# Designing an antibody against IprA

The target is the IprA winged helix-turn-helix domain-containing protein from Limnobaculum zhutongyuii.

Target sequence: MDVIAVLSYYHAVFLWRDSYAHTKSSYLVVRHLLLQLNLLPKEKRYSINIAEFIQERTNLSRSYIMKVLSDLKTGGYITLRKGRLIELNHLPAKY

Starting antibody Fv, numbered sequentially along each chain: VH: QVQLVQSGAELKKPGSSVKVSCKASGYTFTDNAINWVKQAPGQGLEWIGRISPKGGNTHYNQDFKDKATLTVDKSTNTAYMELSSLRSEDTAVYYCAREYDDRLADWGQGTLVTVSS VL: DIQMTQSPSTLSASVGDRVTITCKASENIDDYLSWYQQKPGKAPKLLIYGASNLQTGVPSRFSGSGSGTDFTLTISSLQPDDFATYYCGQIFTPEITFGQGTKVEVK

Predicted starting complex, target first:
């Protein structure tokens, strides 16, 4: 087995593992920030755009954030109106 | 194209229970919540609750949380509402409605439940 | 819960009249207000959503306006098919609430 093939294999394994770990961490970050939003009084919470709130506090892409929010809404875990958190029912541990 | 077809009228005795069905077609059943609405004779509309088929999550009007139980069967694209411990004030027409894009866009034909001794 | 107050409760009108029905929310609901039409023995039919958007298949004589707490349904020229009961309903909160209804009847 030549050295280039071995190094290429390890490089691919590290990229795959890093991507997987990052993805799991990314949802947990979104989950945490949604729980923080839910602690705010209604008047303040209703004035906050969720996607902007999360983007300001992370390096997550807007498309990832919007996908998670859409999936949580469709599942009945949260209620959104014009990007605002109206109600949090409960959040799954993993998504 | 979207249709919600409800089960037929029910005549029930006080203290019994009833399960009303709402069979959905013409869309992906797991994409949209199903809401249930009560209309007593000569009265307005009263929201009972909703179920989101994708997660199975429910939300109830507090006045109905001890009266109604909402379920779905994803294999048959059917939503159910069970009313327990029936009383005369439960006599009403019950509607199911599909929640699409923040509106109750499609309604079932209604199911009359009559509770009498 | 958000209270929805409709007025009037009953409205007598003739074919061709301009009909106006109002709905007031107890709290700001942005534009998350729908209007429904119901005829005796029939399910409610969605007419207007998002305060002002006409549902597919609804005649253009129906229009909605308002935002926040004050909303209006207008029928520009009443037709025989429009004698019915009209409800407003808010879907801003997860707890949906309806107005008490407005019966539009023949004068």
């Amino acid at each position: 087995m030549d050295v280039i093939a071995v190094l290429s294999y390890y490089h691919a394994v590290f990229l795959w593992r890093d991507s997987y770990a990052h993805t799991k961490s990314s949802y947990l970050v979104v989950r945490h920030l949604l729980l923080q939003l839910n602690l705010l009084p209604k008047e303040k919470r209703y004035s906050i755009n969720i996607a902007e709130f999360i983007q300001e506090r992370t390096n997550l892409s807007r498309s990832y954030i919007m996908k998670v929010l859409s999936d949580l809404k469709t599942g009945g875990y949260i209620t959104l109106r014009k990007g605002r958190l109206i109600e949090l029912n409960h959040l799954p541990a993993k998504y | 194209q979207v249709q919600l077809v409800q089960s037929g009228a029910e005549l029930k005795k006080p203290g019994s229970s009833v399960k009303v069905s709402c069979k959905a077609s013409g869309y992906t059943f797991t994409d949209n919540a199903i809401n249930w609405v009560k209309q007593a004779p000569g009265q307005g509309l009263e929201w009972i609750g909703r179920i989101s088929p994708k997660g199975g999550n429910t939300h109830y009007n507090q006045d109905f949380k001890d009266k109604a139980t909402l379920t779905v069967d994803k294999s048959t694209n059917t939503a159910y509402m069970e009313l327990s411990s029936l009383r005369s004030e439960d006599t009403a027409v019950y509607y199911c409605a599909r929640e699409y894009d923040d509106r109750l866009a499609d309604w079932g034909q209604g199911t009359l439940v009559t509770v009498s001794s | 819960d958000i209270q929805m107050t409709q007025s009037p409760s009953t409205l007598s009108a003739s074919v061709g009249d301009r009909v106006t029905i109002t709905c007031k929310a107890s709290e700001n609901i942005d534009d998350y207000l729908s209007w429904y039409q119901q005829k005796p023995g029939k399910a409610p039919k969605l007419l207007i959503y998002g305060a002002s958007n006409l549902q597919t298949g609804v005649p253009s004589r129906f229009s909605g306006s308002g935002s926040g707490t004050d909303f209006t349904l207008t029928i520009s020229s009443l037709q025989p098919d429009d004698f019915a009961t009209y409800y407003c309903g808010q879907i801003f909160t997860p707890e949906i609430t309806f107005g008490q209804g407005t019966k539009v009847e023949v004068k």

Every structure and every effect on binding described here comes from computational prediction, not measurement.

1. The first replacement is light-chain Y32H, in CDR-L1. The tyrosine rests against target R81 and K82 and hydrogen-bonds to the K82 backbone. The predicted consequence is much weaker binding, so the starting design remains the parent, the best design so far. Histidine still lies against both residues but loses the hydrogen bond, probably because its shorter side chain cannot reach as far as the tyrosine hydroxyl.

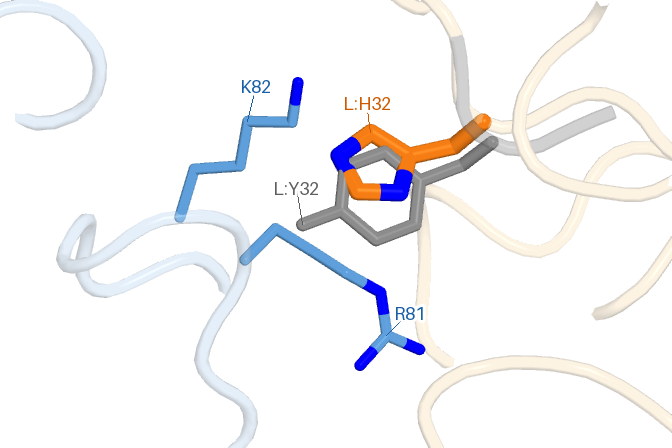
Light-chain Y32H beside target R81 and K82, with the old side chain in gray, the new one in orange and the target's residues in blue. Throughout, dashed lines are the polar contacts of just the one model drawn; the text follows the consensus of the predictions, so the two can differ.

2. This round combines heavy-chain H59S + light-chain D30E. The histidine, in CDR-H2, only grazes target E87, and the aspartate, in CDR-L1, only grazes target K82. Predicted affinity goes up, and the pair becomes the parent. The serine makes no lasting contact, while the glutamate forms a salt bridge with target R84. Its extra methylene plausibly brings the negative charge within reach of the arginine, though neither replacement is tested alone.

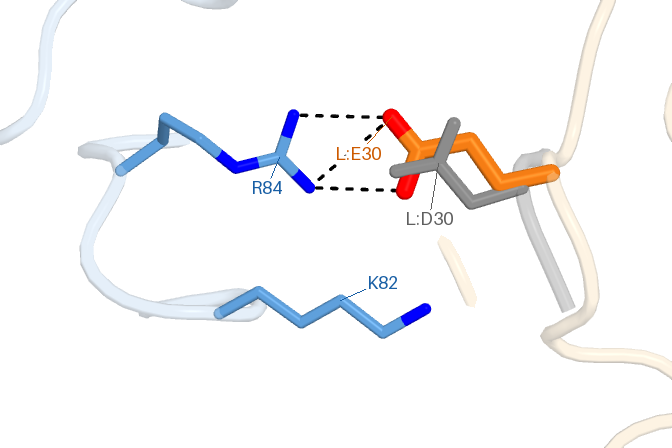
Light-chain D30E with target K82 and R84.

3. Heavy-chain D102E lengthens a CDR-H3 acid that already forms salt bridges with target K73 and R81. For binding, the replacement is predicted to be beneficial, and it joins the parent. Glutamate keeps the salt bridges and also packs against R81. The likely lesson is that the charge already suits this basic patch, and a longer side chain adds contact without giving it up.

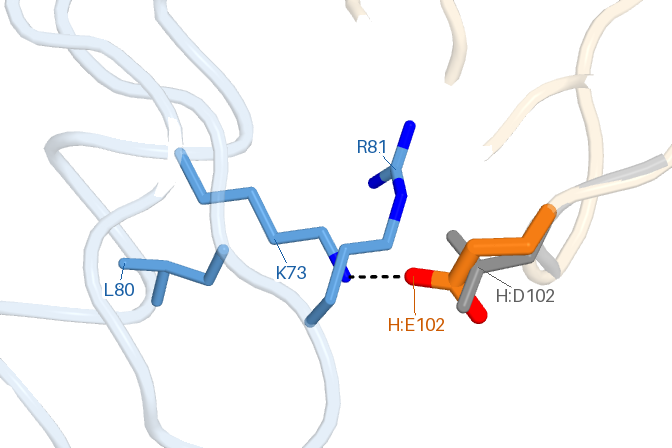
Heavy-chain D102E with target K73, L80 and R81.

4. Next comes heavy-chain D31N + N57W. D31, in CDR-H1, brushes target T74. N57, in CDR-H2, lies against target G76 and Y77 and hydrogen-bonds to H90 and the G75 backbone. The modelled result is a large loss of binding, and the parent stands. N31 still brushes T74, while the tryptophan sits against G76, N89 and H90 without the asparagine's hydrogen bonds. Losing those bonds is the likelier cause, but D31N may contribute.

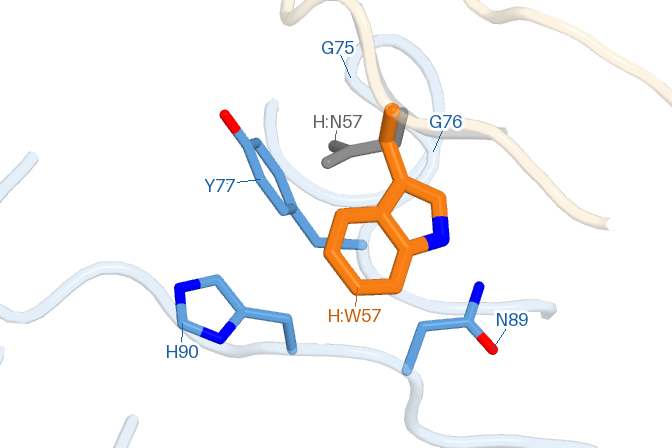
Heavy-chain N57W with target G75, G76, Y77, N89 and H90.

5. Heavy-chain G55L adds a side chain to CDR-H2, where the glycine makes only glancing contact with target G75 and Y77. Computed affinity falls sharply, and the leucine is dropped. It does pack against Y77, but heavy-chain N57 loses its hydrogen bond to target H90. The loop may need glycine's small size or backbone freedom to position its other residues.

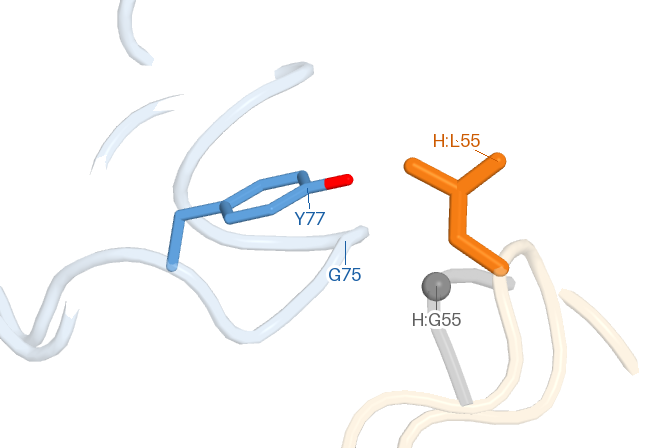
Heavy-chain G55L with target G75 and Y77.

6. Heavy-chain E102Y + light-chain Y32Q changes two residues that touch target R81. E102 forms salt bridges with it and K73, while Y32 lies against it and hydrogen-bonds to the K82 backbone. The pair is predicted to be very harmful to binding and is discarded. The antibody can no longer be placed reliably on the target, so there are no new contacts to interpret. Removing the charge or the aromatic ring could be responsible, as could both.

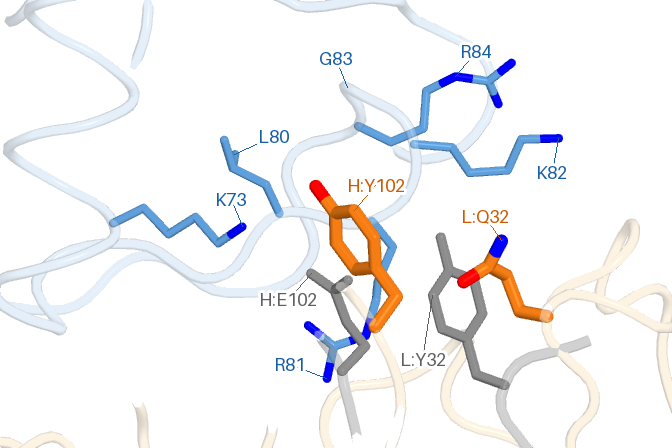
Heavy-chain E102Y + light-chain Y32Q with target K73, L80 and the stretch from R81 to R84.

7. This round tries light-chain E30Q + D31S + Y32F + I91F. E30 and D31 form salt bridges with target R84 and K82, respectively, and Y32 hydrogen-bonds to the K82 backbone. I91, in CDR-L3, bonds to target R81 through its own backbone. The expected consequence is greatly weakened binding, so the parent is unchanged. Q30 and S31 merely skim K82, and F32 keeps the packing but lacks the hydroxyl for the hydrogen bond. F91 retains its backbone bond. Stripping polar partners from this basic region probably explains the loss, though the share of each replacement is unknown.

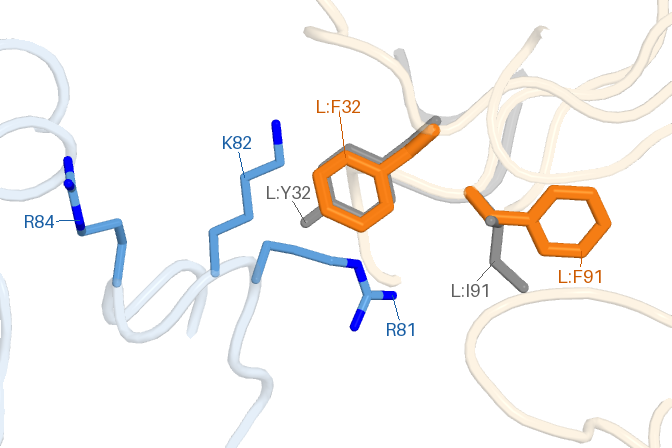
Light-chain Y32F + I91F with target R81, K82 and R84.

8. The replacements are heavy-chain G56D + S59H and light-chain E95S + I96T. G56, S59 and I96 have no consistent contact with the target, while E95, in CDR-L3, sits near the similarly charged target E87. Predicted affinity rises, and all four enter the parent. The restored H59 packs against target N89, D56 lightly touches target G75, and heavy-chain G55 gains a backbone-to-backbone hydrogen bond with G75. S95 and T96 make no stable contact. Relief of charge repulsion and a better-seated CDR-H2 are both plausible reasons, and this round cannot separate them.

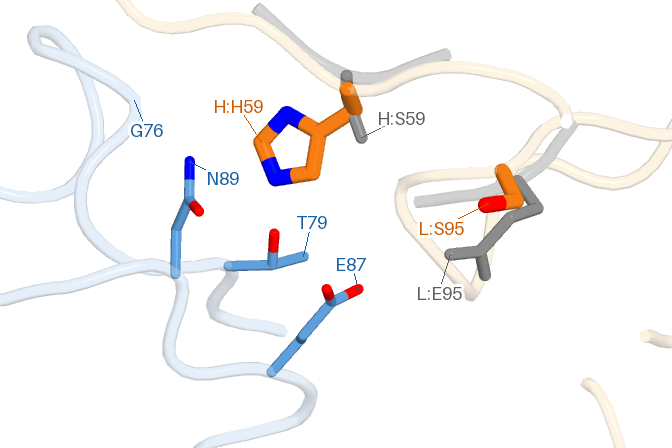
Heavy-chain S59H + light-chain E95S with target G76, T79, E87 and N89.

9. Heavy-chain T30K + K54N adds a lysine to CDR-H1 and removes one from CDR-H2. T30 just touches target T74, while K54 forms a salt bridge with target D71 and packs against T74 and G75. For binding, the combination is computed to be harmful, and it is not kept. K30 only skims T74, and N54 keeps just the T74 packing. The heavy-chain G55 backbone bond also disappears. The new lysine seems unable to stand in for one that reaches D71.

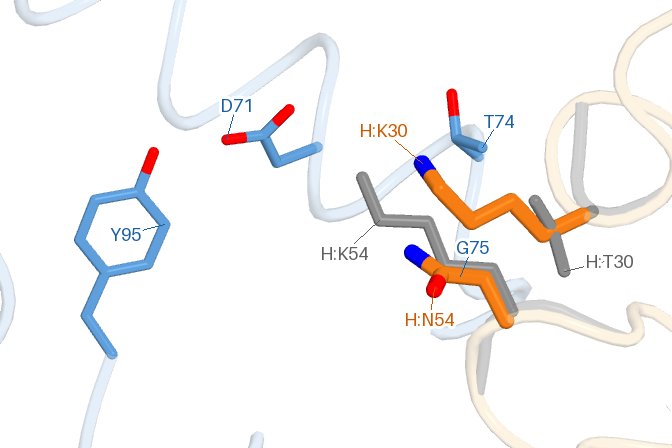
Heavy-chain K54N + T30K with target D71, T74, G75 and Y95.

10. Heavy-chain N57D swaps an amide for an acid of nearly the same shape, at the residue that hydrogen-bonds to target H90 and the G75 backbone. The prediction is much weaker binding, and the asparagine stays. Aspartate bonds to target N89 and H90, but loses the G75 bond and the Y77 packing, and heavy-chain G55 loses its own bond to G75. Asparagine can donate a hydrogen bond to a backbone carbonyl, which a charged aspartate cannot. That may be what matters here, since the tryptophan in round 4 also loses the G75 bond.

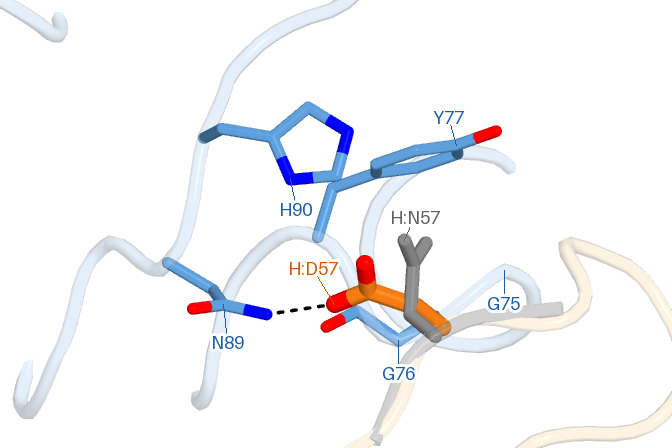
Heavy-chain N57D with target G75, G76, Y77, N89 and H90.

11. Light-chain P94Y replaces a CDR-L3 proline that rests on target T79 and E87. Modelled affinity goes down, so the parent keeps its proline. Tyrosine preserves that packing and adds a hydrogen bond from its backbone to E87, and light-chain T93 now packs against E87 too. These contacts do not explain the decline. One possibility is that proline's rigidity helps hold the loop in shape.

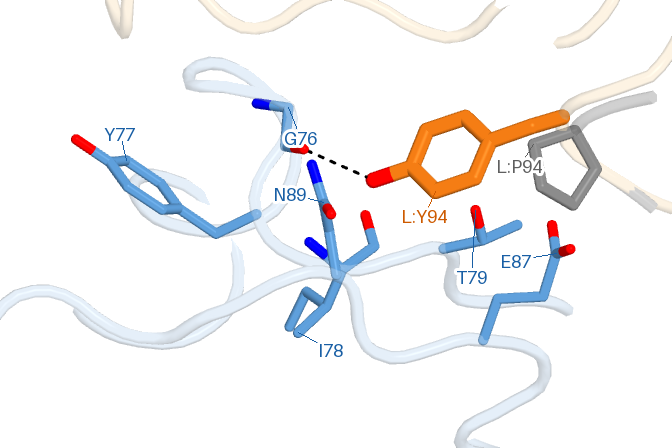
Light-chain P94Y with target G76, Y77, I78, T79, E87 and N89.

12. This round pairs heavy-chain K54Y + light-chain P94H, replacing the lysine that pairs with target D71 and the proline on target T79 and E87. The pair is predicted to be detrimental to binding and is set aside. Y54 packs against D71, T74 and G75 but cannot form a salt bridge. H94 hydrogen-bonds to E87 but leaves T79, while heavy-chain G55 and H59 lose their respective contacts with target G75 and N89. Either replacement may be responsible, and the result fits the preferences for lysine and proline suggested by rounds 9 and 11.

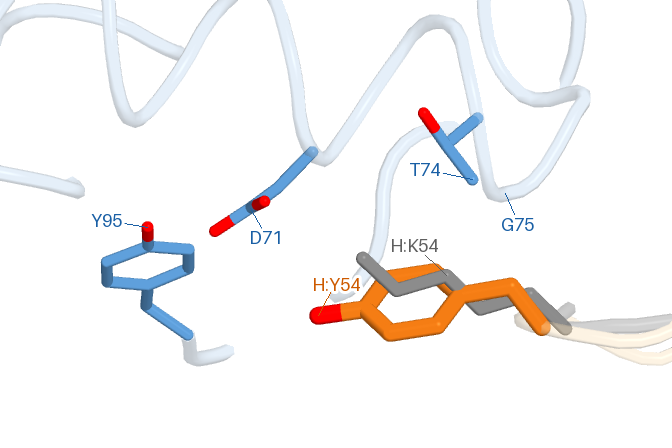
Heavy-chain K54Y with target D71, T74, G75 and Y95.

13. Heavy-chain S52K + G55E puts two long, charged side chains into CDR-H2. S52 lightly touches target T74, G75 and G76, and G55 has its backbone bond to G75. The computed consequence is a steep drop in binding, and neither is carried forward. K52 hydrogen-bonds to the target K73 backbone and E55 to target Y77. However, the G55 backbone bond is gone, as are the salt bridges from heavy-chain K54 to target D71 and from heavy-chain E102 to target K73. As in round 5, added bulk in this loop appears to displace more useful contacts.

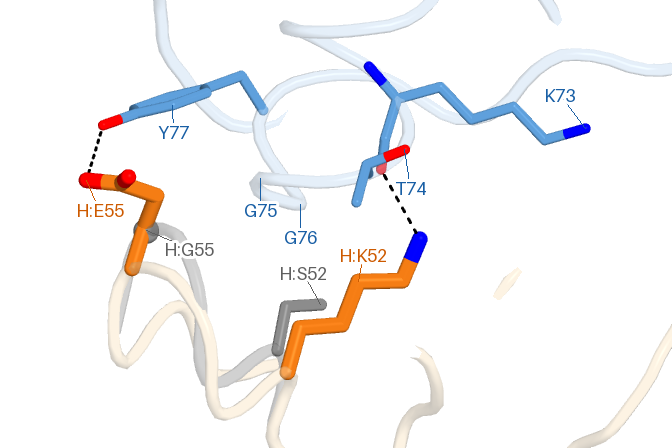
Heavy-chain S52K + G55E with target K73, T74, G75, G76 and Y77.

14. The replacements here are light-chain Y32R + F92Y. Y32 lies along target R81 and K82. F92, in CDR-L3, packs against target Y46, R81 and I86 and bonds to R81 through its backbone. Expected affinity is far lower, and the parent holds. No trustworthy bound arrangement emerges, so any explanation is tentative. Arginine would bring positive charge to an already basic surface, and every variant lacking Y32 has fared poorly, so F92Y cannot be judged separately.

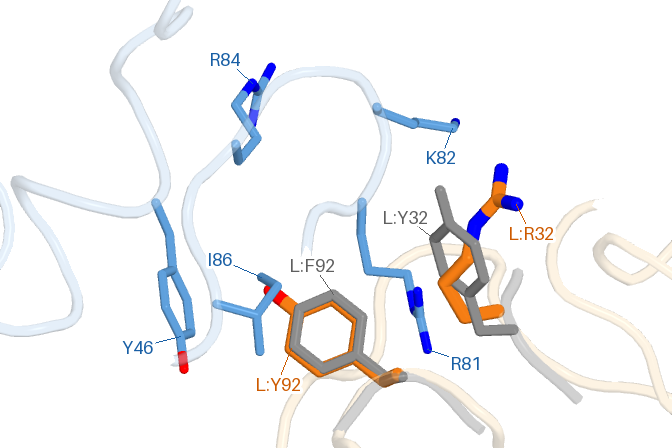
Light-chain F92Y + Y32R with target Y46, R81, K82, R84 and I86.

15. Heavy-chain T58V exchanges a hydroxyl for a methyl group at a CDR-H2 residue that only brushes target N89. For binding, the replacement is predicted to make little difference, and the parent is retained. Valine brushes N89 in the same way, suggesting that the hydroxyl contributes little to the interface.

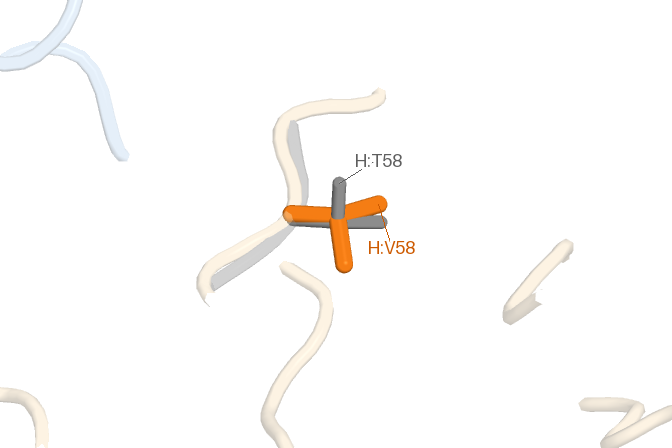
Heavy-chain T58V, with no target residue close enough to be drawn.

The best design is the one from round 8. It carries heavy-chain G56D + D102E and light-chain D30E + E95S + I96T, with heavy-chain H59 back as it began. It is predicted to bind far better than the starting design, and its interface is modelled with confidence.

Final sequence: VH: QVQLVQSGAELKKPGSSVKVSCKASGYTFTDNAINWVKQAPGQGLEWIGRISPKGDNTHYNQDFKDKATLTVDKSTNTAYMELSSLRSEDTAVYYCAREYDERLADWGQGTLVTVSS VL: DIQMTQSPSTLSASVGDRVTITCKASENIEDYLSWYQQKPGKAPKLLIYGASNLQTGVPSRFSGSGSGTDFTLTISSLQPDDFATYYCGQIFTPSTTFGQGTKVEVK

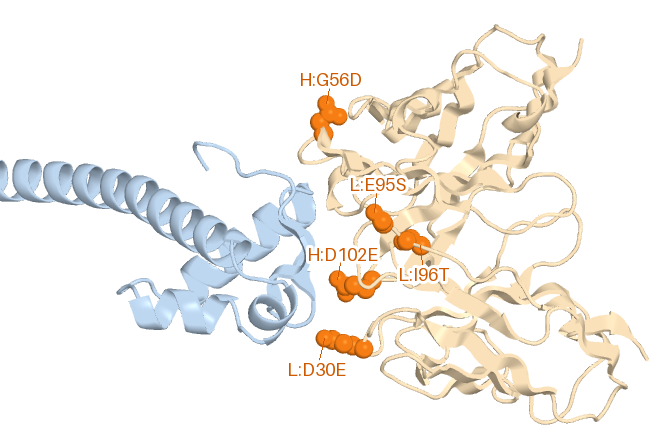
The whole final complex, with the target in pale blue, the antibody in pale orange and the side chains that differ from the start as orange spheres.

The predictions favor acids facing this target's basic residues: heavy-chain E102 for target K73 and R81, and light-chain E27, E30 and D31 for target K42, R84 and K82, respectively. Glutamate's reach appears useful at heavy-chain 102 and probably at light-chain 30. Light-chain 32 favors tyrosine, which supplies both a ring for packing and a hydrogen bond to the target K82 backbone. Nearby, light-chain F92 covers target Y46, R81 and I86, and the backbones of light-chain I91 and F92 bond to R81. Light-chain 94 does best as proline, and a neutral residue at light-chain 95 avoids placing an acid beside target E87.

Around target D71 to Y77, the predictions favor lysine at heavy-chain 54 for the salt bridge, glycine at 55 for a close backbone fit and asparagine at 57 for its hydrogen bonds, with heavy-chain H59 resting on target N89. They argue against crowding CDR-H2, neutralizing the acids that meet the basic surface, or giving up these hydrogen bonds and salt bridges for extra packing.